Client: One cysteine catches my eye on this target, a DUF411 domain-containing protein from Gammaproteobacteria. It is the middle one of three set close together, near the start of a helix. Here are the two chains we're working from.

Target: MLQQLRFSLPLILALLATSATADTLIRVSKSPTCGCCTEWVEHLRDKGFEVEARNRNDMHTVKAALGIAPRYASCHTATVGDYVIEGHVPAADVKRLLAEKPDALGLTVPGMPVGSPGMEMGDRVDNYSVLLLKRNGSSEVFSRHPQNDTHSH

Starting nanobody: QVQLVESGGGPVEAGGSLRLSCAASGRTDDIFLMAWFRQAPGKEREFLSVLNVNSGATSIADSVKGRFTMSRDPAKITVYLQMNGLKPEDTAVYYCAARLSSRRYKSKDPDKYKDWGQGTQVTVSS

The predicted pose of the binder on its target:
């Protein structure tokens, strides 16, 4: 009787692990020569995300198909579920997005701010914002970086 | 394999300027960062500056900020170190290094760079 209860606990843990990973697969499109894109992919994997990355030669077409205006564009474009993740978005903000599930297109960090994930370069750290992209084409601040309480980048 | 060739070193008077060049060739597609280091006799290798090959962004060490700047030729994998207001303390062998995409930590750590040039001597007379 006690032995059967102990065997049941491992099966429950395995089921929970498999269901969690299916909803959080991140699909990344990037140019073949984008080293900072590759570093961002590794940042996400280090934080527990499953990531598929594919090289594209036509990133402008990828962004247009997903409704990403040029002013919000970065070097790489990703999707997770129904959301767009554009650029060097910290994994914590992706997790917050998926937990809060706002009615929005997704997140962007426009450009390639120095010190954002995958853009670490010596001691230089730029201020940058993660923007929530709304479906009407506007945006609002989702988070500001660097954050005082979490990391130095 | 990535091959790095530094040039532009030599003797210079104190207060003078030099521009160092580093040309990369070979399998350059994987280069993520290019950096300048120097090593004076009897001292450890010192980080000077780093450039992100994708964005062109740079970061420079506090010890040389305001005197040294790093730039690139966007058409080629070639980086430059412009050195102004040179001092006798700047006398060293100057090295170019390249880092391929990998873990994003410690771009100032020479152990994280796999490809190095042979170095170019800079001698600043007083």
């Amino acid at each position: 009787m006690l032995q059967q209860l102990r065997f049941s606990l491992p099966l429950i843990l395995a089921l929970l692990a498999t269901s969690a990973t299916a909803d959080t697969l991140i699909r990344v499109s990037k140019s073949p020569t984008c080293g900072c894109c590759t570093e961002w992919v590794e940042h996400l994997r280090d934080k527990g995300f499953e990531v598929e990355a594919r090289n594209r030669n036509d990133m402008h077409t990828v962004k247009a198909a997903l409704g990403i205006a040029p002013r919000y564009a970065s070097c790489h474009t990703a999707t997770v579920g129904d959301y767009v993740i554009e650029g060097h978005v910290p994994a914590a903000d992706v997790k917050r997005l998926l937990a809060e599930k706002p009615d929005a297109l997704g997140l962007t960090v426009p450009g390639m701010p120095v010190g954002s994930p995958g853009m670490e370069m010596g001691d230089r750290v730029d201020n940058y914002s993660v923007l929530l992209l709304k479906r009407n084409g506007s945006s609002e601040v989702f988070s500001r970086h660097p954050q005082n309480d979490t990391h130095s980048h | 394999q990535v091959q790095l060739v530094e040039s532009g070193g030599g003797p210079v008077e104190a207060g003078g300027s030099l521009r160092l060049s580093c040309a990369a060739s070979g399998r350059t597609d994987d280069i993520f960062l290019m950096a300048w280091f120097r090593q004076a006799p009897g001292k450890e290798r010192e980080f000077l500056s780093v450039l992100n090959v994708n964005s062109g962004a740079t970061s420079i060490a506090d010890s040389v900020k305001g005197r040294f700047t790093m730039s690139r030729d966007p058409a080629k994998i070639t980086v430059y170190l412009q050195m102004n207001g040179l001092k006798p303390e700047d006398t060293a062998v100057y090295y170019c290094a390249a880092r391929l995409s990998s873990r994003r930590y410690k771009s100032k750590d020479p152990d994280k760079y796999k490809d190095w040039g042979q170095g170019t001597q800079v001698t600043v007379s007083s």

Consultant: That cysteine is C36, counting straight along the chain, as we do for the nanobody too. In the starting model, the binder's N54, in CDR2, hydrogen-bonds to the target's backbone at T33, G35 and C36, while F32 in CDR1 packs against G35, C36 and E39. Other CDR2 residues lie on a target loop around M121. CDR3 brings two positive charges, R104 facing the target's D46 and K108 facing its D123. Both the structures and the binding effects we discuss are computed estimates, and only experiments could confirm them.

Client: Let's begin at that cysteine. The first edit is N54W, which replaces the CDR2 asparagine that bonds to the backbone of T33, G35 and C36 and packs on C34 and C36. I'm worried N54W might wreck binding. Should I be?

Consultant: Yes, binding is predicted to be far worse, so the starting design stays the baseline. The model doesn't settle on a placement for W54 that we can trust, so I can't list new contacts. A likely reason is size: a bulky aromatic ring replaces a small polar side chain.

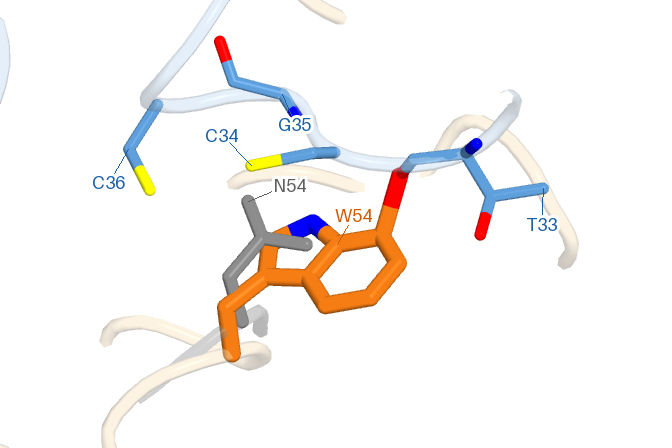
Close-up of N54W, with the old side chain in gray, the new one in orange, and target residues T33, C34, G35 and C36 in blue. Each close-up shows one of several predicted models, with close polar atoms joined by dashes; some don't hold up in repeat predictions, and the text doesn't count them.

Client: Next is S107T in CDR3. The serine's side chain hydrogen-bonds to the target's backbone at G122. How would you describe the impact of S107T on binding?

Consultant: Negligible, most likely, and the baseline is unchanged. T107 keeps the bond to G122, probably because threonine carries the same hydroxyl group. Elsewhere, the binder's R103 gains a salt bridge with D46, while S101 and S102 lose their contacts with T38 and E39.

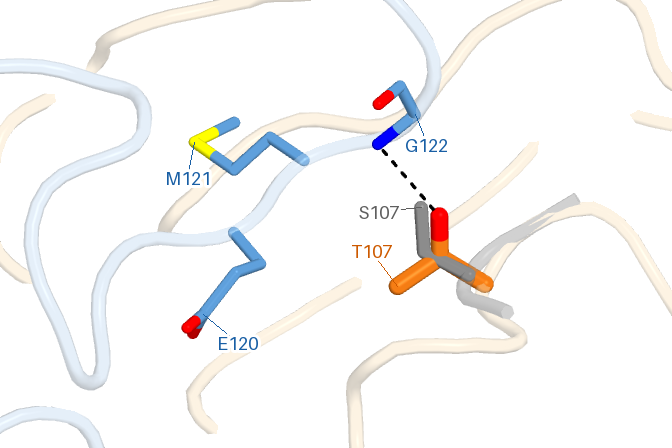
Close-up of S107T beside target residues E120, M121 and G122.

Client: The next mutant has three edits: F32P, N54V and R104Y. F32 packs on G35, C36 and E39, and N54 bonds to the backbone by the cysteines. R104, in CDR3, has a backbone hydrogen bond to E39 and a salt bridge with D46. Is binding better after these edits, or not?

Consultant: Not. It's predicted to be far worse, and the baseline holds. None of the three new residues has a dependable modelled position. The trio gives up an aromatic ring, a polar side chain and a positive charge, any of which may matter, but this mutant can't say which edit does the harm.

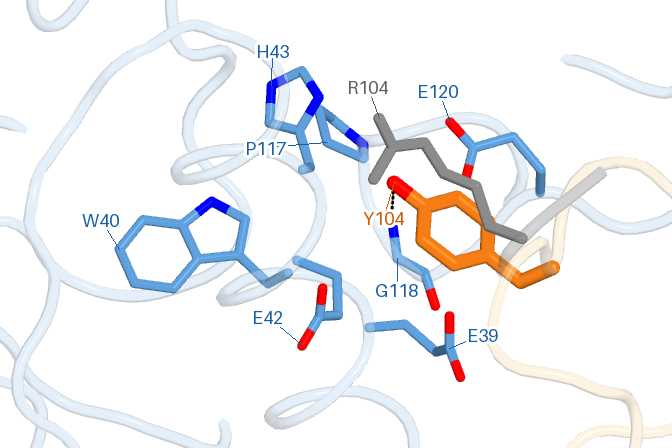
Close-up of R104Y, with target residues E39, W40, E42, H43, P117, G118 and E120.

Client: Now S102G, also in CDR3. S102 makes a hydrogen bond to E39 through its own backbone. I'm worried S102G might wreck binding. Should I be?

Consultant: No, it is predicted to improve it, and this mutant becomes the baseline. G102 keeps the backbone bond to E39, which never needed the serine's side chain. The contacts don't show where the gain comes from; perhaps the smaller residue simply suits this spot.

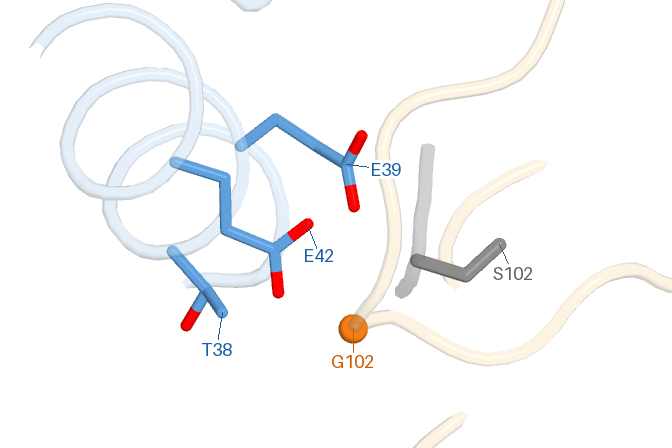
Close-up of S102G, with target residues T38, E39 and E42.

Client: On that baseline, the next mutant pairs N54D with S101P. N54 still bonds to the backbone of T33, G35 and C36 and packs on C36. S101, in CDR3, makes only slight contact with G35, T38 and E39. How would you describe the impact of the pair on binding?

Consultant: Positive, most likely, and both edits are carried forward. D54 keeps the backbone bonds to G35 and C36, loses the one to T33, and packs on C34 and C36. P101 now sits firmly against G35 and T38. Proline's larger nonpolar surface may help there, but the edits came together, so neither can take the credit.

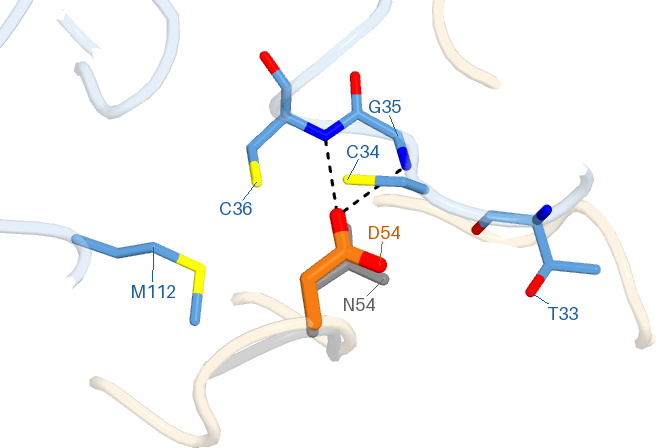
Close-up of N54D, with target residues T33, C34, G35, C36 and M112.

Client: Three edits come next: V50I, V53W and S107T. V50 packs on M121 from CDR2. V53, also in CDR2, has no steady contact with the target, and S107 bonds to the backbone of G122. Is binding better after these edits, or not?

Consultant: Better, yes, by prediction, so all three join the baseline. I50 still packs on M121, T107 keeps the G122 bond, and W53 has no steady contact of its own. R103 gains a backbone hydrogen bond to E39, and R104 now packs on D46. S107T alone looked neutral on the starting design, and isoleucine offers M121 a little more greasy surface, but the gain can't be assigned to any one edit.

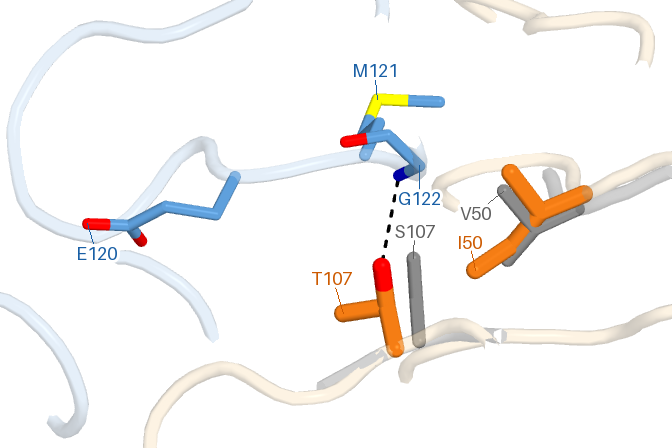
Close-up of V50I and S107T, with target residues E120, M121 and G122.

Client: Then N52D, in CDR2. The asparagine packs on M119 and M121. I'm worried N52D might wreck binding. Should I be?

Consultant: Yes, binding is predicted to be far worse, and the baseline stays put. D52 still packs on both methionines, but D54 loses its packing on C36 and R104 its packing on D46. The likely problem is charge: a negative side chain is a poor match for methionines, and the target's acidic E120 lies between them in sequence.

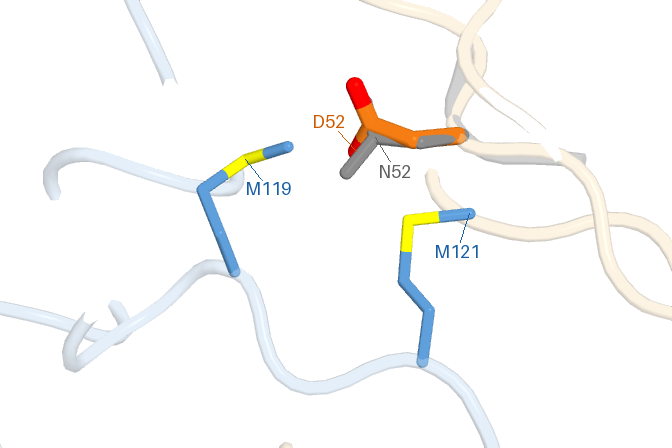
Close-up of N52D, with target residues M119 and M121.

Client: Two CDR3 edits now, R104F and K108R. R104 has its backbone bond to E39, packs on E42 and D46, and forms a salt bridge with D46. K108 packs on G122 and D123 and pairs its charge with D123. How would you describe the impact of the two on binding?

Consultant: Negative, most likely, and strongly so; the baseline doesn't change. R108 keeps all of K108's contacts, whereas F104 only grazes E39. R103 picks up a salt bridge with D46 but loses its bond to E39, and Y105 no longer packs on E120. Losing the positive charge at 104 is the likelier cause, though the edits weren't separated.

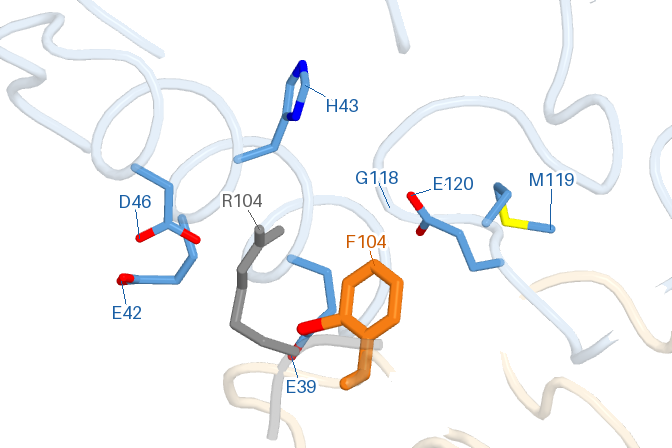
Close-up of R104F, with target residues E39, E42, H43, D46, G118, M119 and E120.

Client: Staying at that position, R104K swaps the same arginine, with its contacts to E39, E42 and D46, for lysine. Is binding better after R104K, or not?

Consultant: Not better; the prediction is about the same, so the baseline keeps its arginine. K104 holds the salt bridge with D46 but loses the other contacts. That suggests the positive charge matters more here than the exact side chain.

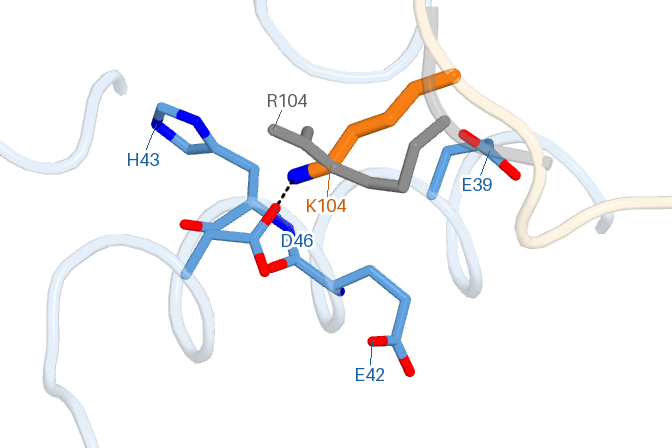
Close-up of R104K, with target residues E39, E42, H43 and D46.

Client: Back in CDR2, I50K replaces the isoleucine that packs on M121. I'm worried I50K might wreck binding. Should I be?

Consultant: Yes, binding is expected to be far worse, and the baseline stands. K50 has no modelled position firm enough to read contacts from. A charged side chain in place of a greasy one against methionine is the probable fault.

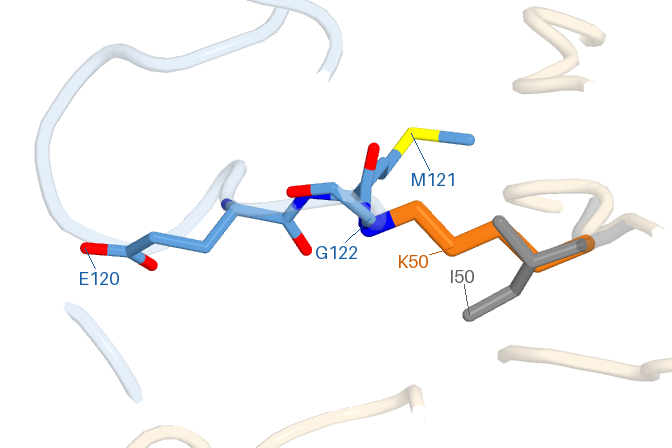
Close-up of I50K, laid onto the earlier design's pose, with target residues E120, M121 and G122.

Client: K114D is next, near the end of CDR3. K114 has no steady contact with the target. How would you describe the impact of K114D on binding?

Consultant: Positive, most likely, and D114 enters the baseline. It makes no steady contact either. R103 even loses its backbone bond to E39, and R104 its packing on D46. The contacts don't explain this gain, so I'd treat it as an observation, not a rule.

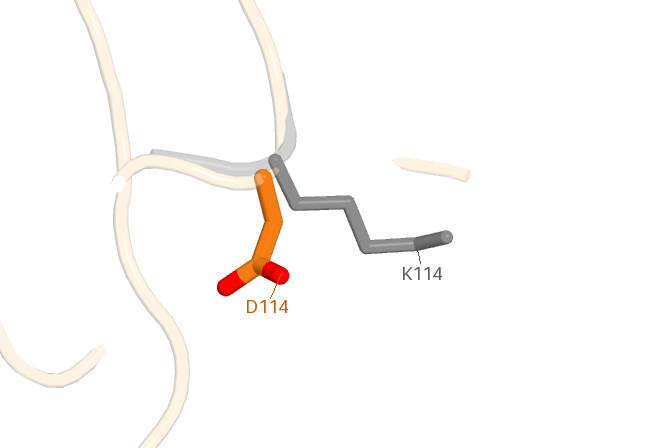
Close-up of K114D, where no target residue is close enough to be drawn.

Client: Now L51R, in CDR2, where the leucine only brushes M121. Is binding better after L51R, or not?

Consultant: Not. It's predicted to be worse, and the baseline keeps L51. R51 touches M121 just as lightly, so the contacts don't account for the loss. Swapping a greasy side chain for a large charged one may disturb the binder itself, but that is a guess.

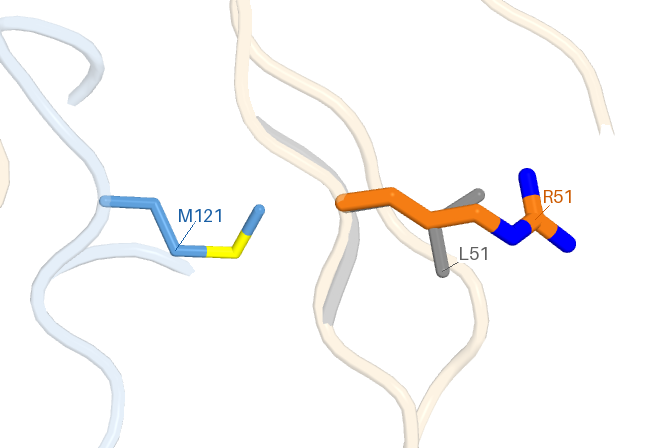
Close-up of L51R, with target residue M121.

Client: At 107, T107I replaces the threonine whose side chain bonds to the backbone of G122. I'm worried T107I might wreck binding. Should I be?

Consultant: It is predicted to worsen it, yes, so T107 remains in the baseline. I107 packs on M121 and G122 but can't make the hydrogen bond, and K108 loses its packing on D123. The added greasy contact apparently doesn't make up for the missing hydroxyl.

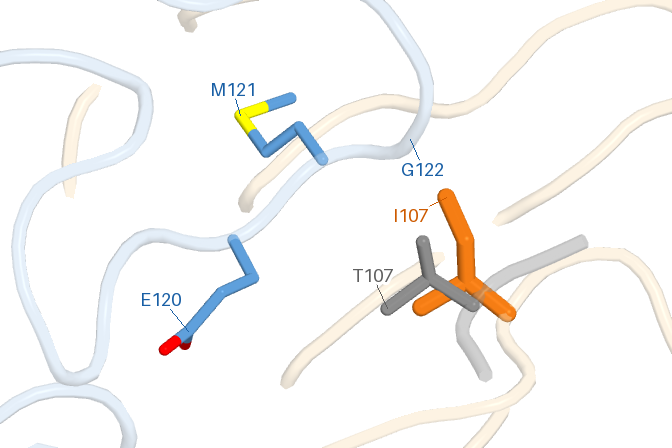
Close-up of T107I, with target residues E120, M121 and G122.

Client: G102S comes next. G102 bonds to E39 through its backbone. How would you describe the impact of G102S on binding?

Consultant: Negative, most likely, and glycine stays in the baseline. S102 makes the same backbone bond, so the listed contacts don't explain the drop. It does mirror the earlier gain from S102G, which fits the idea that the smaller residue suits this spot.

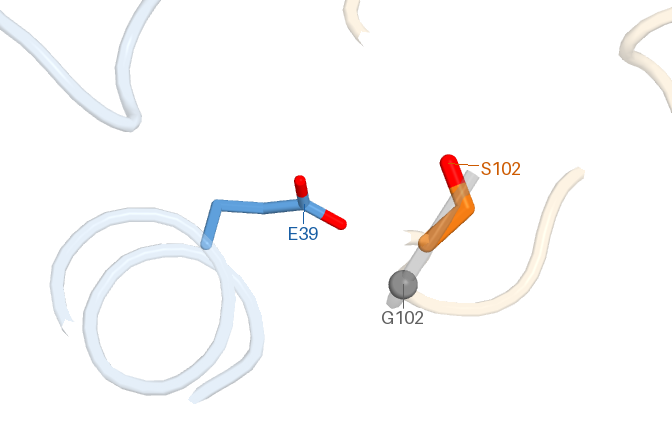
Close-up of G102S, with target residue E39.

Client: Another pair: N52F and T107L. N52 packs on M119 and M121, and T107 bonds to the backbone of G122. Is binding better after these edits, or not?

Consultant: Not. It's predicted to be far worse, and the baseline is kept. Neither F52 nor L107 has a position the model is sure of. Both edits replace a polar side chain with a larger greasy one, which may be the trouble, but the pair doesn't show which matters more.

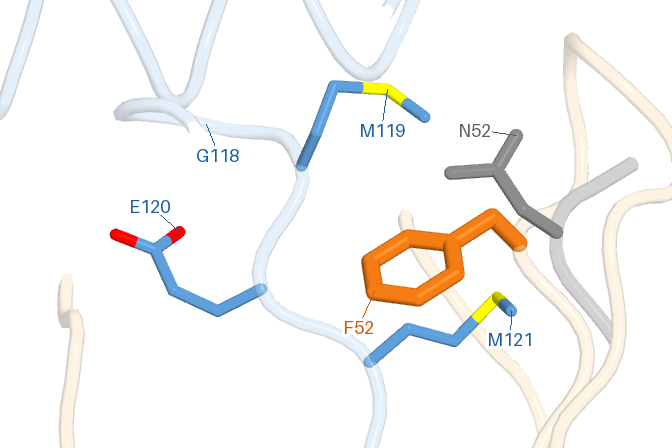
Close-up of N52F, with target residues G118, M119, E120 and M121.

Client: And D54L, beside the cysteines again. D54 bonds to the backbone of G35 and C36 and packs on C36. I'm worried D54L might wreck binding. Should I be?

Consultant: Yes, binding is predicted to worsen, and D54 stays. L54 packs on M112 instead and loses both backbone bonds. Leucine has no polar group with which to replace them, which probably explains the loss.

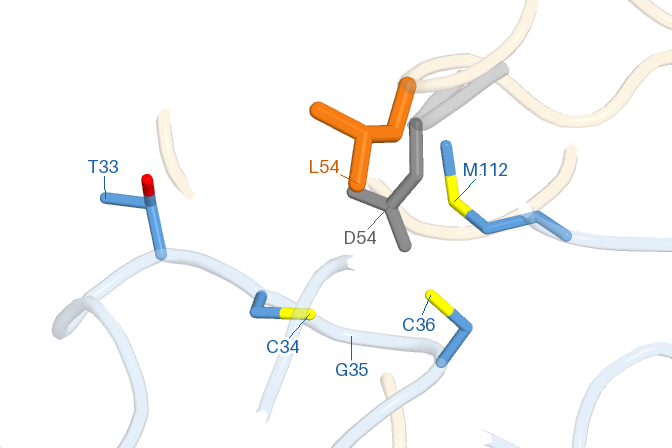
Close-up of D54L, with target residues T33, C34, G35, C36 and M112.

Client: So which design comes out on top?

Consultant: The K114D mutant, the current baseline. It carries V50I, V53W, N54D, S101P, S102G, S107T and K114D, and it is predicted to bind far better than the starting design.

Final nanobody: QVQLVESGGGPVEAGGSLRLSCAASGRTDDIFLMAWFRQAPGKEREFLSILNWDSGATSIADSVKGRFTMSRDPAKITVYLQMNGLKPEDTAVYYCAARLPGRRYKTKDPDKYDDWGQGTQVTVSS

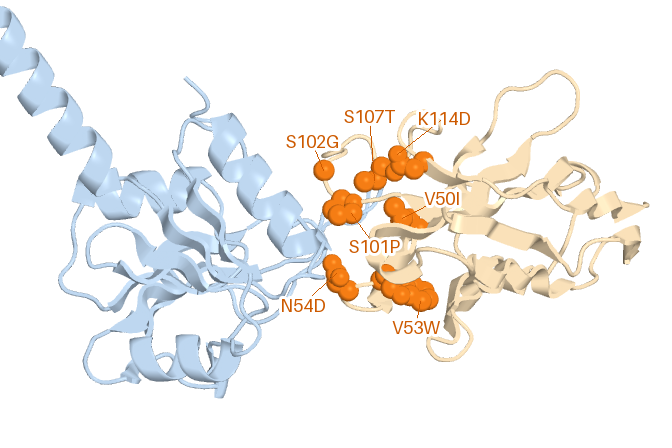
The whole final complex, with the target in pale blue, the binder in pale orange, and the side chains that differ from the start as orange spheres.

Client: What does this target want from a binder?

Consultant: By the cysteines, the predictions favor a small polar side chain at 54 that can bond to the backbone of G35 and C36. Tryptophan and leucine each lose out there. Aspartate is in the best design, but it arrived with P101, so its edge over asparagine is unproven.

Facing D46, they favor a positive charge at 104. Lysine does about as well as arginine, while phenylalanine and tyrosine appear only in mutants that fail alongside other edits. K108 plays a similar part opposite D123, and arginine keeps its contacts.

Around M121, they favor a greasy residue at 50, not lysine, and asparagine at 52, not aspartate. At 107, a hydroxyl that reaches G122 is favored: serine and threonine look equal, and isoleucine is worse. Glycine is favored over serine at 102, in both directions.

F32 covers G35, C36 and E39, but it was replaced only as part of a trio, so keeping an aromatic there is a cautious choice. The things to avoid are bulk or grease where a polar side chain bonds to the target's backbone, and charge set against its methionines.